# Mutations in a minibinder against an IS200-family transposase

The target was a transposase IS200-family protein from Gammaproteobacteria.

Target sequence: MSLKIEGSLPSFENSFHFHAIAKYRSKVFSPEIAERTEALLFEKSKELGWTIVEFAADEDHIHFLIKSDSEPSQIAHRLFGYSSFALRKEFPELKELNKNQFWASEQCNCISNKSHYDNTVAYIKRHQKV

Starting binder sequence: GKEELKKRRLGLYLVRIIAYAAYEEGLGLSAEQIVDKLAKKLSKEDVKRFREEAERLKGLSPKEQAKRLAEYADELIKEVEERLKQ

Predicted starting complex, target first:
Amino acid sequence: MSLKIEGSLPSFENSFHFHAIAKYRSKVFSPEIAERTEALLFEKSKELGWTIVEFAADEDHIHFLIKSDSEPSQIAHRLFGYSSFALRKEFPELKELNKNQFWASEQCNCISNKSHYDNTVAYIKRHQKV
Amino acid sequence: GKEELKKRRLGLYLVRIIAYAAYEEGLGLSAEQIVDKLAKKLSKEDVKRFREEAERLKGLSPKEQAKRLAEYADELIKEVEERLKQ
């Protein structure tokens, strides 16, 4: 699992913009799988005391803005580790793709200021499907 | 209703996902083998459609069969999505 971290800590309001690309880029995020991915990430975040501010899924990747007092690597570990396990359990056919991982890569941009935060929110909202 | 169409869509997506992975990874799975692995996730009608398509593809290598199966699944997905808009 590789995480690319850009920007500096501490981030503005403990905010981080994550991108994660699914293994194969095969348009894995049907509306149903995307909905379950979102729900799983929101549930785990709530359990850990973190707040996902905005979330969007595209055909082969997700991105979201999250507020957390944890380091980006720990955020990624807990969220992408959990969701990989849960999605493969819920959709066991995905194990044919890869026995050990769902996510091919993850990237984190540490939010630098309010303008960056607001632009990130707007960016994610433009990619939300209704 | 819409719930039946959404369930159909998920099954079609699973075929496309597995077929495209088989193509990219060179897994050696024929179209028929892919359909058989996913038959329980498909309607009886879609199983029939996919098996008929797999028969048309038997002259091709397994890798090319997988690519064509993914493309066929994508066509069916587009049809379901159009119906869901209505």
């Amino acid at each position: 699992m590789s995480l690319k971290i850009e920007g500096s800590l501490p981030s503005f309001e403990n905010s981080f913009h994550f991108h994660a690309i699914a293994k194969y880029r095969s348009k894995v995020f049907s509306p149903e799988i995307a909905e379950r991915t979102e729900a799983l990430l929101f549930e785990k975040s709530k359990e850990l005391g973190w707040t996902i501010v905005e979330f969007a899924a595209d055909e082969d990747h997700i991105h979201f803005l999250i507020k957390s007092d944890s380091e980006p690597s720990q955020i990624a570990h807990r969220l992408f580790g959990y969701s990989s396990f849960a999605l493969r359990k819920e959709f066991p056919e995905l194990k044919e793709l890869n026995k050990n991982q769902f996510w091919a890569s993850e990237q984190c941009n540490c939010i630098s200021n309010k303008s960056h935060y607001d632009n990130t929110v707007a960016y994610i909202k433009r990619h939300q499907k209704v | 209703g819409k719930e039946e169409l959404k369930k159909r869509r998920l099954g079609l997506y699973l075929v496309r996902i597995i077929a495209y992975a088989a193509y990219e990874e060179g897994l050696g799975l024929s179209a028929e083998q892919i359909v058989d692995k996913l038959a329980k996730k498909l309607s009886k009608e879609d199983v029939k459609r996919f098996r008929e398509e797999a028969e048309r593809l038997k002259g091709l290598s397994p890798k090319e069969q997988a690519k064509r199966l993914a493309e066929y699944a994508d066509e069916l997905i587009k049809e379901v999505e159009e119906r869901l808009k209505q």

All structures and binding effects described here came from computation rather than measurement.

## Tyrosine 20 to histidine

The first mutant changed tyrosine 20 to histidine in binder helix 1, where the tyrosine lay against target Ser26. With this mutation, the predicted binding ranked alongside that of the starting design, which remained the reference. His20 also rested on Ser26, suggesting that either ring could supply the contact.

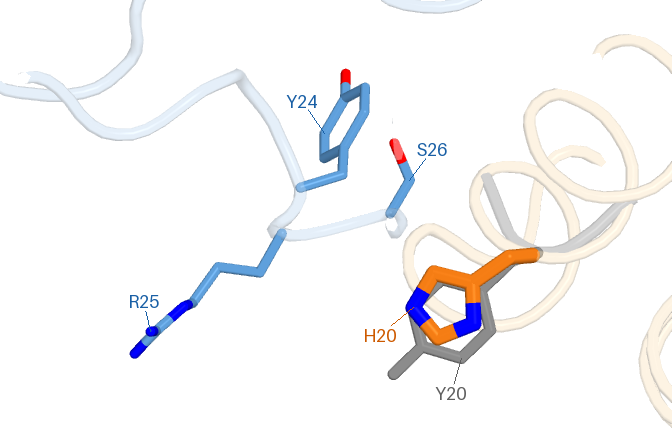
Tyrosine 20 to histidine, with the old side chain in gray, the new one in orange, and target Tyr24, Arg25 and Ser26 in blue. Each close-up shows one of several predicted models, with close polar atoms joined by dashes; the text follows the consensus of the predictions, so the two can differ.

## Lysine 6 to glutamate and leucine 14 to asparagine

In helix 1, Lys6 grazed target Glu32 and Leu14 packed against target Glu93. In silico, the double mutant's affinity declined relative to the reference, and it was set aside. No reliable binding pose emerged. Glu6 may have been repelled by the acidic target surface, or polar Asn14 may have packed poorly, but the two effects were not separated.

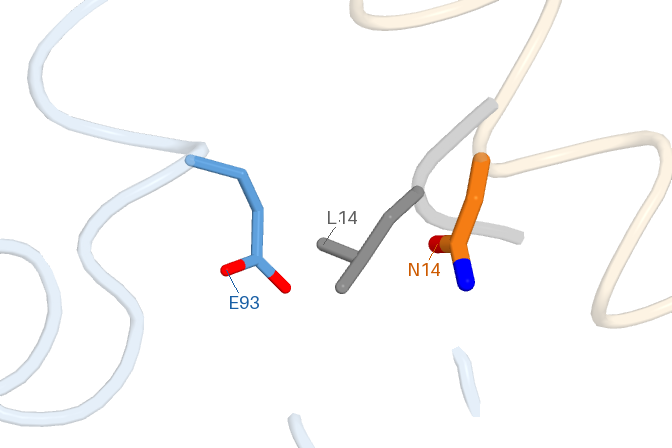
Leucine 14 to asparagine, shown with target Glu93.

## Lysine 6 to arginine and lysine 41 to arginine

Lys6 made only marginal contact with target Glu32, while Lys41 in helix 2 lay against target Glu93 and formed a salt bridge with it. Once both arginines were in the sequence, predicted affinity was higher, and this mutant became the reference.

Arg6 packed against Glu32 and formed a salt bridge with target Glu35. Arg41 kept the Glu93 interactions and added a hydrogen bond to the backbone of target Glu90, although binder Arg16 lost its bond to the backbone of target Lys27. Arginine's longer reach and additional hydrogen-bond donors probably suited these acidic patches.

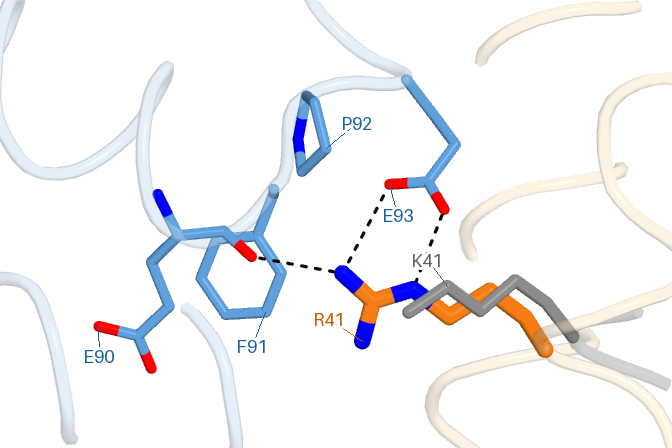
Lysine 41 to arginine beside target Glu90, Phe91, Pro92 and Glu93.

## Tyrosine 20 to histidine in the arginine background

Tyr20 still touched target Ser26 in the new reference. With histidine in its place, the binder again ranked level with the reference in predicted binding, and the mutation was not kept. The Ser26 contact persisted, consistent with a site that tolerated both rings.

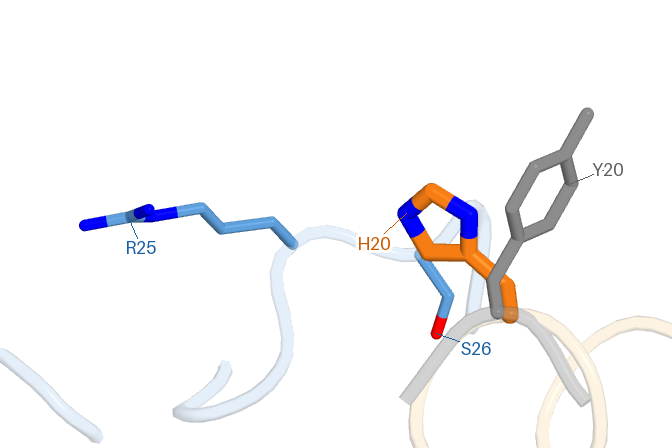
Tyrosine 20 to histidine near target Arg25 and Ser26.

## Arginine 16 to lysine, alanine 21 to leucine and arginine 41 to glutamine

In helix 1, Arg16 lay against target Lys27 despite their like charges, and Ala21 touched target Leu97. Arg41 engaged target Glu90 and Glu93. The triple mutant's computed affinity fell far below that of the reference, and it was discarded.

The binder could not be placed with confidence, so the cause was uncertain. Neutral glutamine could not have preserved the Glu93 salt bridge, and leucine may have crowded a site fitted to alanine.

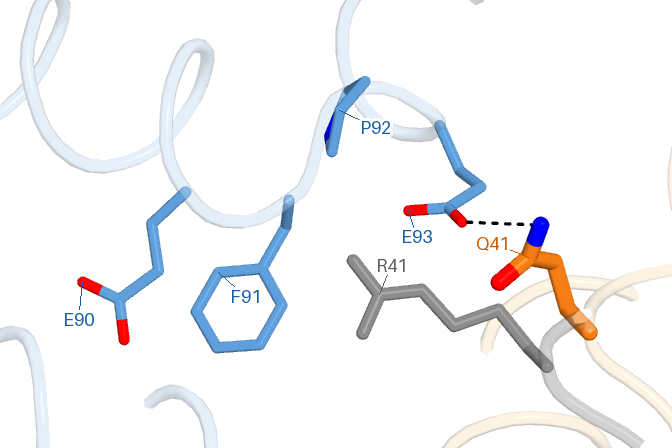
Arginine 41 to glutamine, shown with target Glu90, Phe91, Pro92 and Glu93.

## Arginine 9 to lysine and glutamate 24 to aspartate

In helix 1, Arg9 rested on target Pro31 and formed a salt bridge with target Glu32, while Glu24 scarcely reached target Arg25. Once both mutations were present, expected affinity was lower, and the reference stood.

Lys9 kept the Pro31 contact but lost the salt bridge, and binder Arg6 lost its bridge to target Glu35. Asp24 paired with Arg25, and binder Ile18 gained contact with target Glu96, but these gains apparently did not offset the losses.

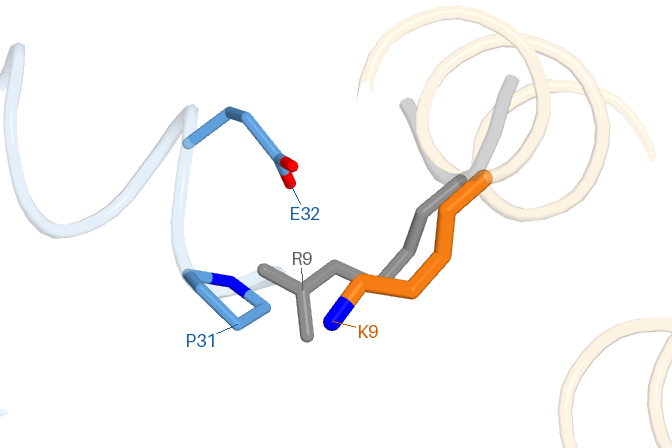
Arginine 9 to lysine next to target Pro31 and Glu32.

## Leucine 10 to isoleucine, tyrosine 20 to histidine and glutamate 75 to lysine

Leu10 in helix 1 contacted target Glu32, Ile33 and Phe91, and Tyr20 contacted target Ser26. Glu75 in helix 4 had no consistent partner on the target. With these three mutations, the binder was predicted to rank above the reference, and it took over that role.

Ile10 retained only Glu32, His20 just brushed Ser26, and Lys75 stayed out of contact. Elsewhere, binder Tyr13, Leu14 and Arg41 gained packing against target Phe29, Leu94 and Phe91, respectively. The β-branched isoleucine may have let helix 1 settle differently. Histidine alone had been neutral twice, but the individual contributions here were unresolved.

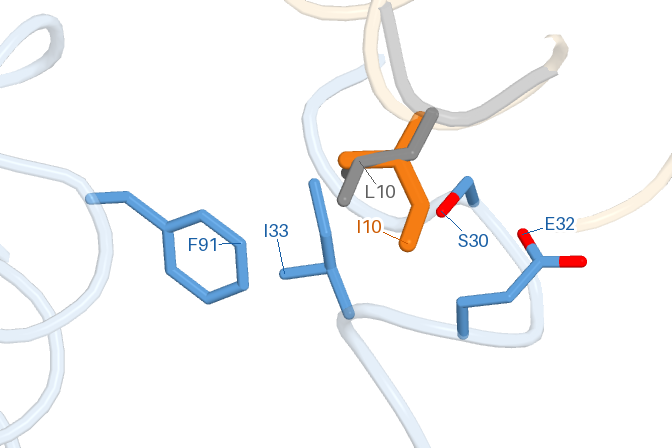
Leucine 10 to isoleucine among target Ser30, Glu32, Ile33 and Phe91.

## Arginine 6 to lysine and serine 43 to proline

Arg6 now formed salt bridges with target Glu32 and Glu35, whereas Ser43, in a binder loop, made no lasting target contact. In silico, this mutant's affinity dropped relative to the reference, and neither mutation was retained. Lys6 lost the bridges and only grazed Glu32, and Pro43 made no steady contact. Lysine's shorter reach was a plausible cause, though proline could also have strained the loop.

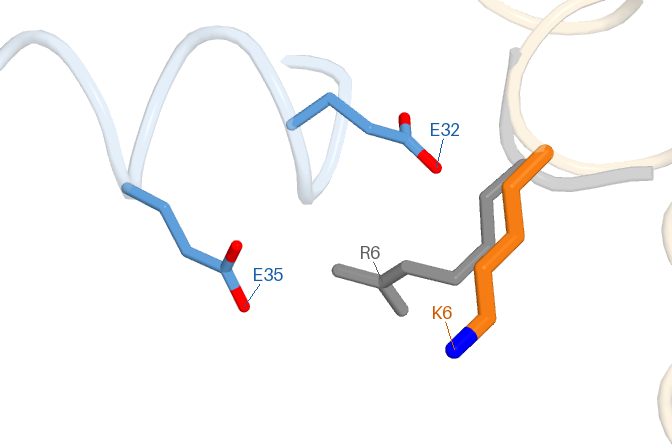
Arginine 6 to lysine near target Glu32 and Glu35.

## Arginine 6 to lysine, isoleucine 10 to leucine and arginine 41 to lysine

This mutant restored three starting residues. In the reference, Arg6 paired with target Glu32 and Glu35, Ile10 touched Glu32, and Arg41 engaged target Glu90, Phe91 and Glu93. Once the reversions were in place, modelled affinity was lower, and the reference was kept.

Leu10 regained target Ile33 and Phe91, but Lys6 formed no salt bridge and Lys41 held only Glu93. The contacts of binder Tyr13 with target Phe29 and of binder Leu14 with target Leu94 also disappeared, supporting the idea that this packing mattered.

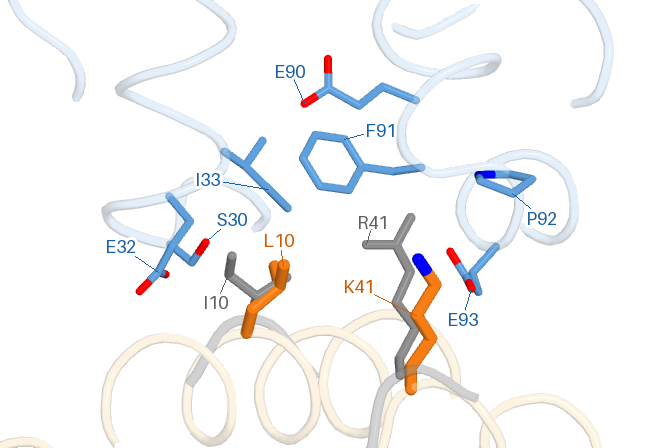
Isoleucine 10 to leucine and arginine 41 to lysine, with target residues including Glu32, Ile33, Glu90, Phe91 and Glu93.

## Leucine 14 to glutamine and arginine 16 to leucine

Leu14 sat against target Leu94, and Arg16 against the like-charged target Lys27. With both replaced, the binder ranked far below the reference in predicted binding and was dropped. Its pose was too uncertain to assign contacts. Any relief of charge repulsion was evidently insufficient. As with asparagine earlier, a polar residue at position 14 may have disrupted hydrophobic packing, although neither substitution was tested alone.

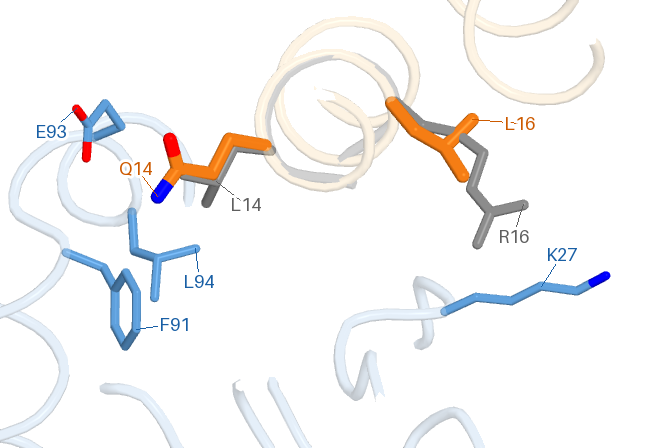
Leucine 14 to glutamine and arginine 16 to leucine, superimposed on the reference pose with target Lys27, Phe91, Glu93 and Leu94.

## Isoleucine 17 to tyrosine

Ile17 in helix 1 contacted a hydrophobic patch formed by target Val28, Leu94 and Leu97. The tyrosine mutant's computed affinity improved greatly over the reference, and it became the new reference.

Tyr17 packed against target Ser26, Val28 and Leu94. Binder Tyr13 also gained Val28, and binder His20 and Ala21 gained target Tyr24. The larger aromatic side chain probably filled this surface better and helped seat the neighbouring helical turns. Binder Arg16 no longer held its charge close to target Lys27. Arg6 lost its salt bridges, suggesting that they were dispensable in this arrangement.

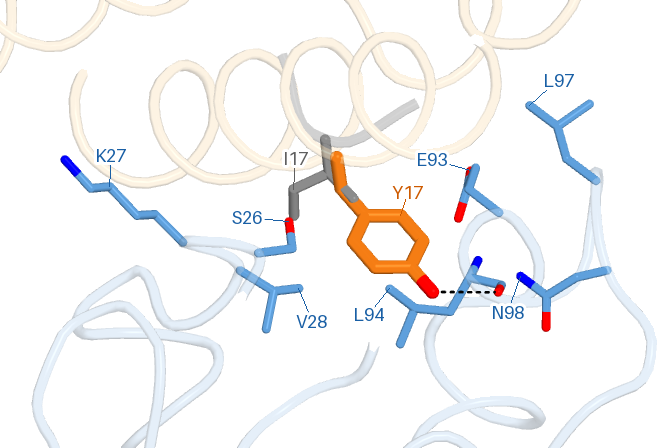
Isoleucine 17 to tyrosine, with target residues including Ser26, Val28, Leu94 and Leu97.

## Glutamate 3 to serine, histidine 20 to arginine and alanine 31 to isoleucine

His20 lay against target Tyr24 and Ser26, while Glu3 in helix 1 and Ala31 in helix 2 had no stable target contacts. Once all three mutations were introduced, predicted affinity was much lower, and they were rejected.

Arg20 kept only Ser26, and Ser3 and Ile31 stayed off the target. Binder Ile10, Leu14 and Glu24 lost target Phe91, Glu93 and Tyr24, respectively, although binder Tyr17 and Ala21 gained some packing. Arginine may have suited the basic target loop around Arg25 poorly, or the bulkier Ile31 may have disturbed the binder's fold.

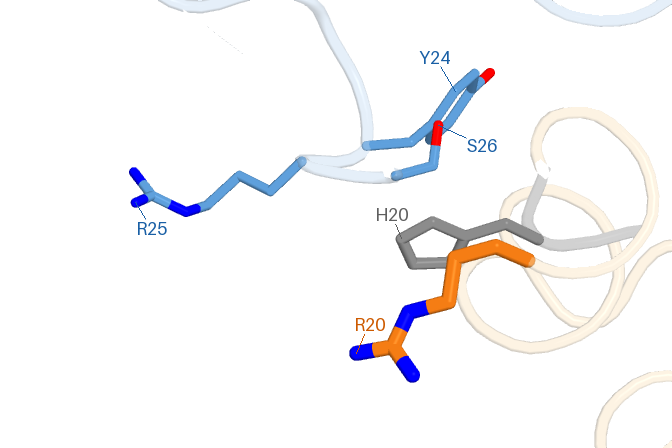
Histidine 20 to arginine beside target Tyr24, Arg25 and Ser26.

## Leucine 29 to aspartate and lysine 37 to arginine

Leu29, in a binder loop, touched target Leu97. Lys37 in helix 2 packed against target Glu96 and Leu97 and formed a salt bridge with Glu96. With these mutations, the binder was expected to rank below the reference, which was retained.

Asp29 made no steady contact and Arg37 kept only the salt bridge, so neither covered Leu97. Binder Tyr17 gained a hydrogen bond to the backbone of target Lys23, but binder His20 and Glu24 lost target Tyr24. Reduced hydrophobic packing around Leu97 was a likely contributor.

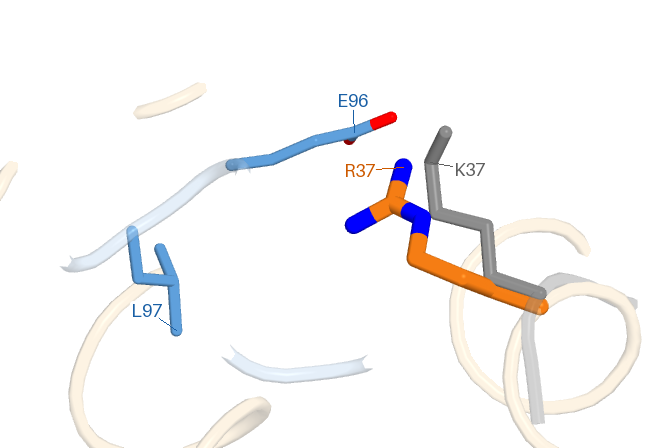
Lysine 37 to arginine next to target Glu96 and Leu97.

## Leucine 29 to tyrosine and leucine 38 to phenylalanine

Leu29 contacted target Leu97, and Leu38 in helix 2 contacted target Glu93. In silico, the doubly aromatic mutant's affinity declined, leaving the reference unchanged. Both rings kept those partners, and binder Leu14 gained target Ile33. The contacts did not explain the decline.

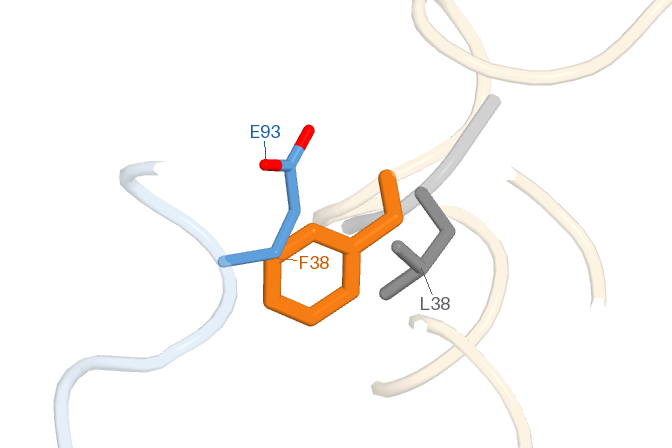
Leucine 38 to phenylalanine beside target Glu93.

## Leucine 38 to isoleucine and leucine 57 to isoleucine

Leu38 rested on target Glu93, while Leu57 in helix 3 had no persistent target contact. Once both isoleucines were in the sequence, modelled affinity was higher, and the mutant was adopted as the reference.

Ile38 still touched Glu93, and Ile57 remained off the interface. Binder Leu14, Tyr17 and Ile18 gained target Phe91, Tyr24 and Glu93, respectively. Subtle repacking within the binder, caused by either mutation or both, may have improved the fit of helix 1.

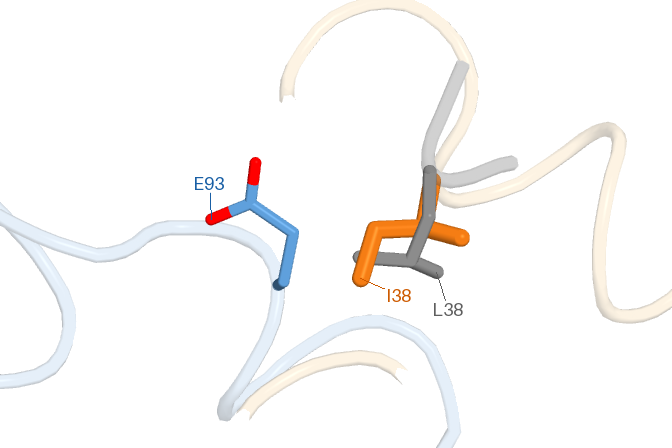
Leucine 38 to isoleucine beside target Glu93.

## Isoleucine 18 to arginine and alanine 21 to methionine

In helix 1, Ile18 contacted target Glu93 and Leu97, and Ala21 contacted target Tyr24 and Leu97. With both mutations, predicted binding ranked below the reference, and the mutant was not pursued.

Arg18 formed hydrogen bonds to the target backbone at Glu93 and Lys95 and a salt bridge with Glu96, while Met21 reached target Tyr24, Lys95 and Glu96. However, both positions lost Leu97, as did binder Leu27, and binder His20 traded its interactions with Tyr24 for a hydrogen bond to target Ser26. The added polar contacts apparently could not compensate for the lost packing.

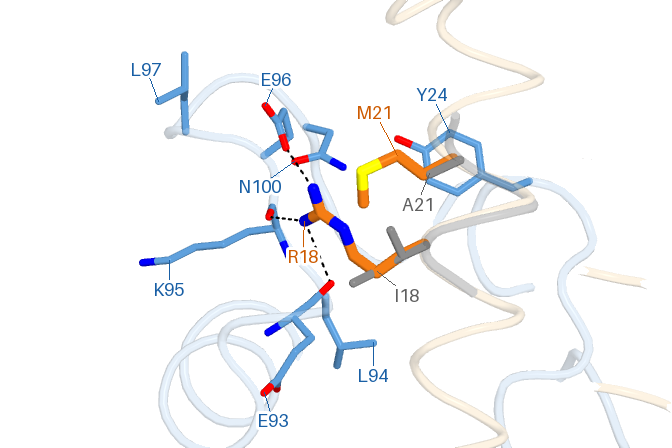
Alanine 21 to methionine and isoleucine 18 to arginine, with target residues including Tyr24, Glu93, Lys95, Glu96 and Leu97.

## Leucine 29 to isoleucine

Loop residue Leu29 lay against target Leu97. The isoleucine mutant's computed affinity was on par with the reference, so leucine was kept. Ile29 preserved the contact, suggesting that a similarly sized aliphatic side chain was sufficient.

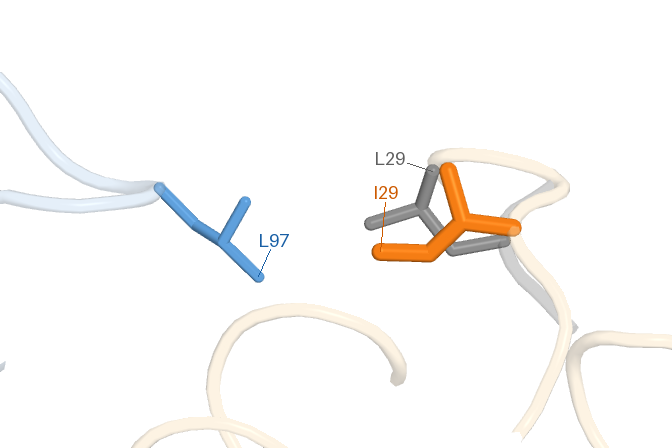
Leucine 29 to isoleucine next to target Leu97.

## The combined mutations and what the predictions favored

The best design was the reference obtained with isoleucines 38 and 57, and its predicted binding ranked far above the start. It carried Arg6, Ile10, Tyr17, His20, Ile38, Arg41, Ile57 and Lys75, and its interface was modelled with confidence.

Final binder sequence: GKEELRKRRIGLYLVRYIAHAAYEEGLGLSAEQIVDKIAKRLSKEDVKRFREEAERIKGLSPKEQAKRLAEYADKLIKEVEERLKQ

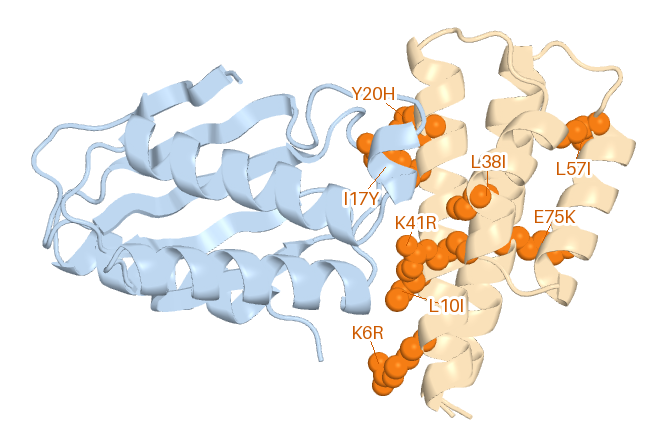
The final complex, with the target in pale blue, the binder in pale orange and side chains that differ from the start as orange spheres.

The predictions favored a binder whose first helix packed across two target segments, Tyr24 to Glu32 and Phe91 to Leu97. The clearest preference was for tyrosine at binder position 17, the only improvement traced to a single mutation. Around it, aromatic Tyr13 and aliphatic Ile10 and Leu14 extended the packing. Target Leu97 was covered by binder Ile18, a small Ala21, Leu27 and Leu29, where isoleucine served equally well. Position 20 accepted either tyrosine or histidine when they were compared, and the final His20 hydrogen-bonded to the backbone of target Tyr24.

Near the target's acidic residues, the predictions favored positive side chains: arginines at binder positions 6 and 9 by Glu32, Lys37 by Glu96, and Arg41, alongside aliphatic Ile38, by Glu93. They disfavored mutants with polar residues at 14, lysine at 6, 9 or 41, glutamine at 41, arginine at 18, 20 or 37, bulky residues at 21, aspartate at 29, or aromatic rings at 29 and 38. Both mutants that replaced Arg16 also fared poorly. These cautions all came from combined mutations and were therefore tentative for any one position. Overall, the predictions favored preserving close packing around target Tyr24, Val28, Leu94 and Leu97 over adding polar contacts at its expense.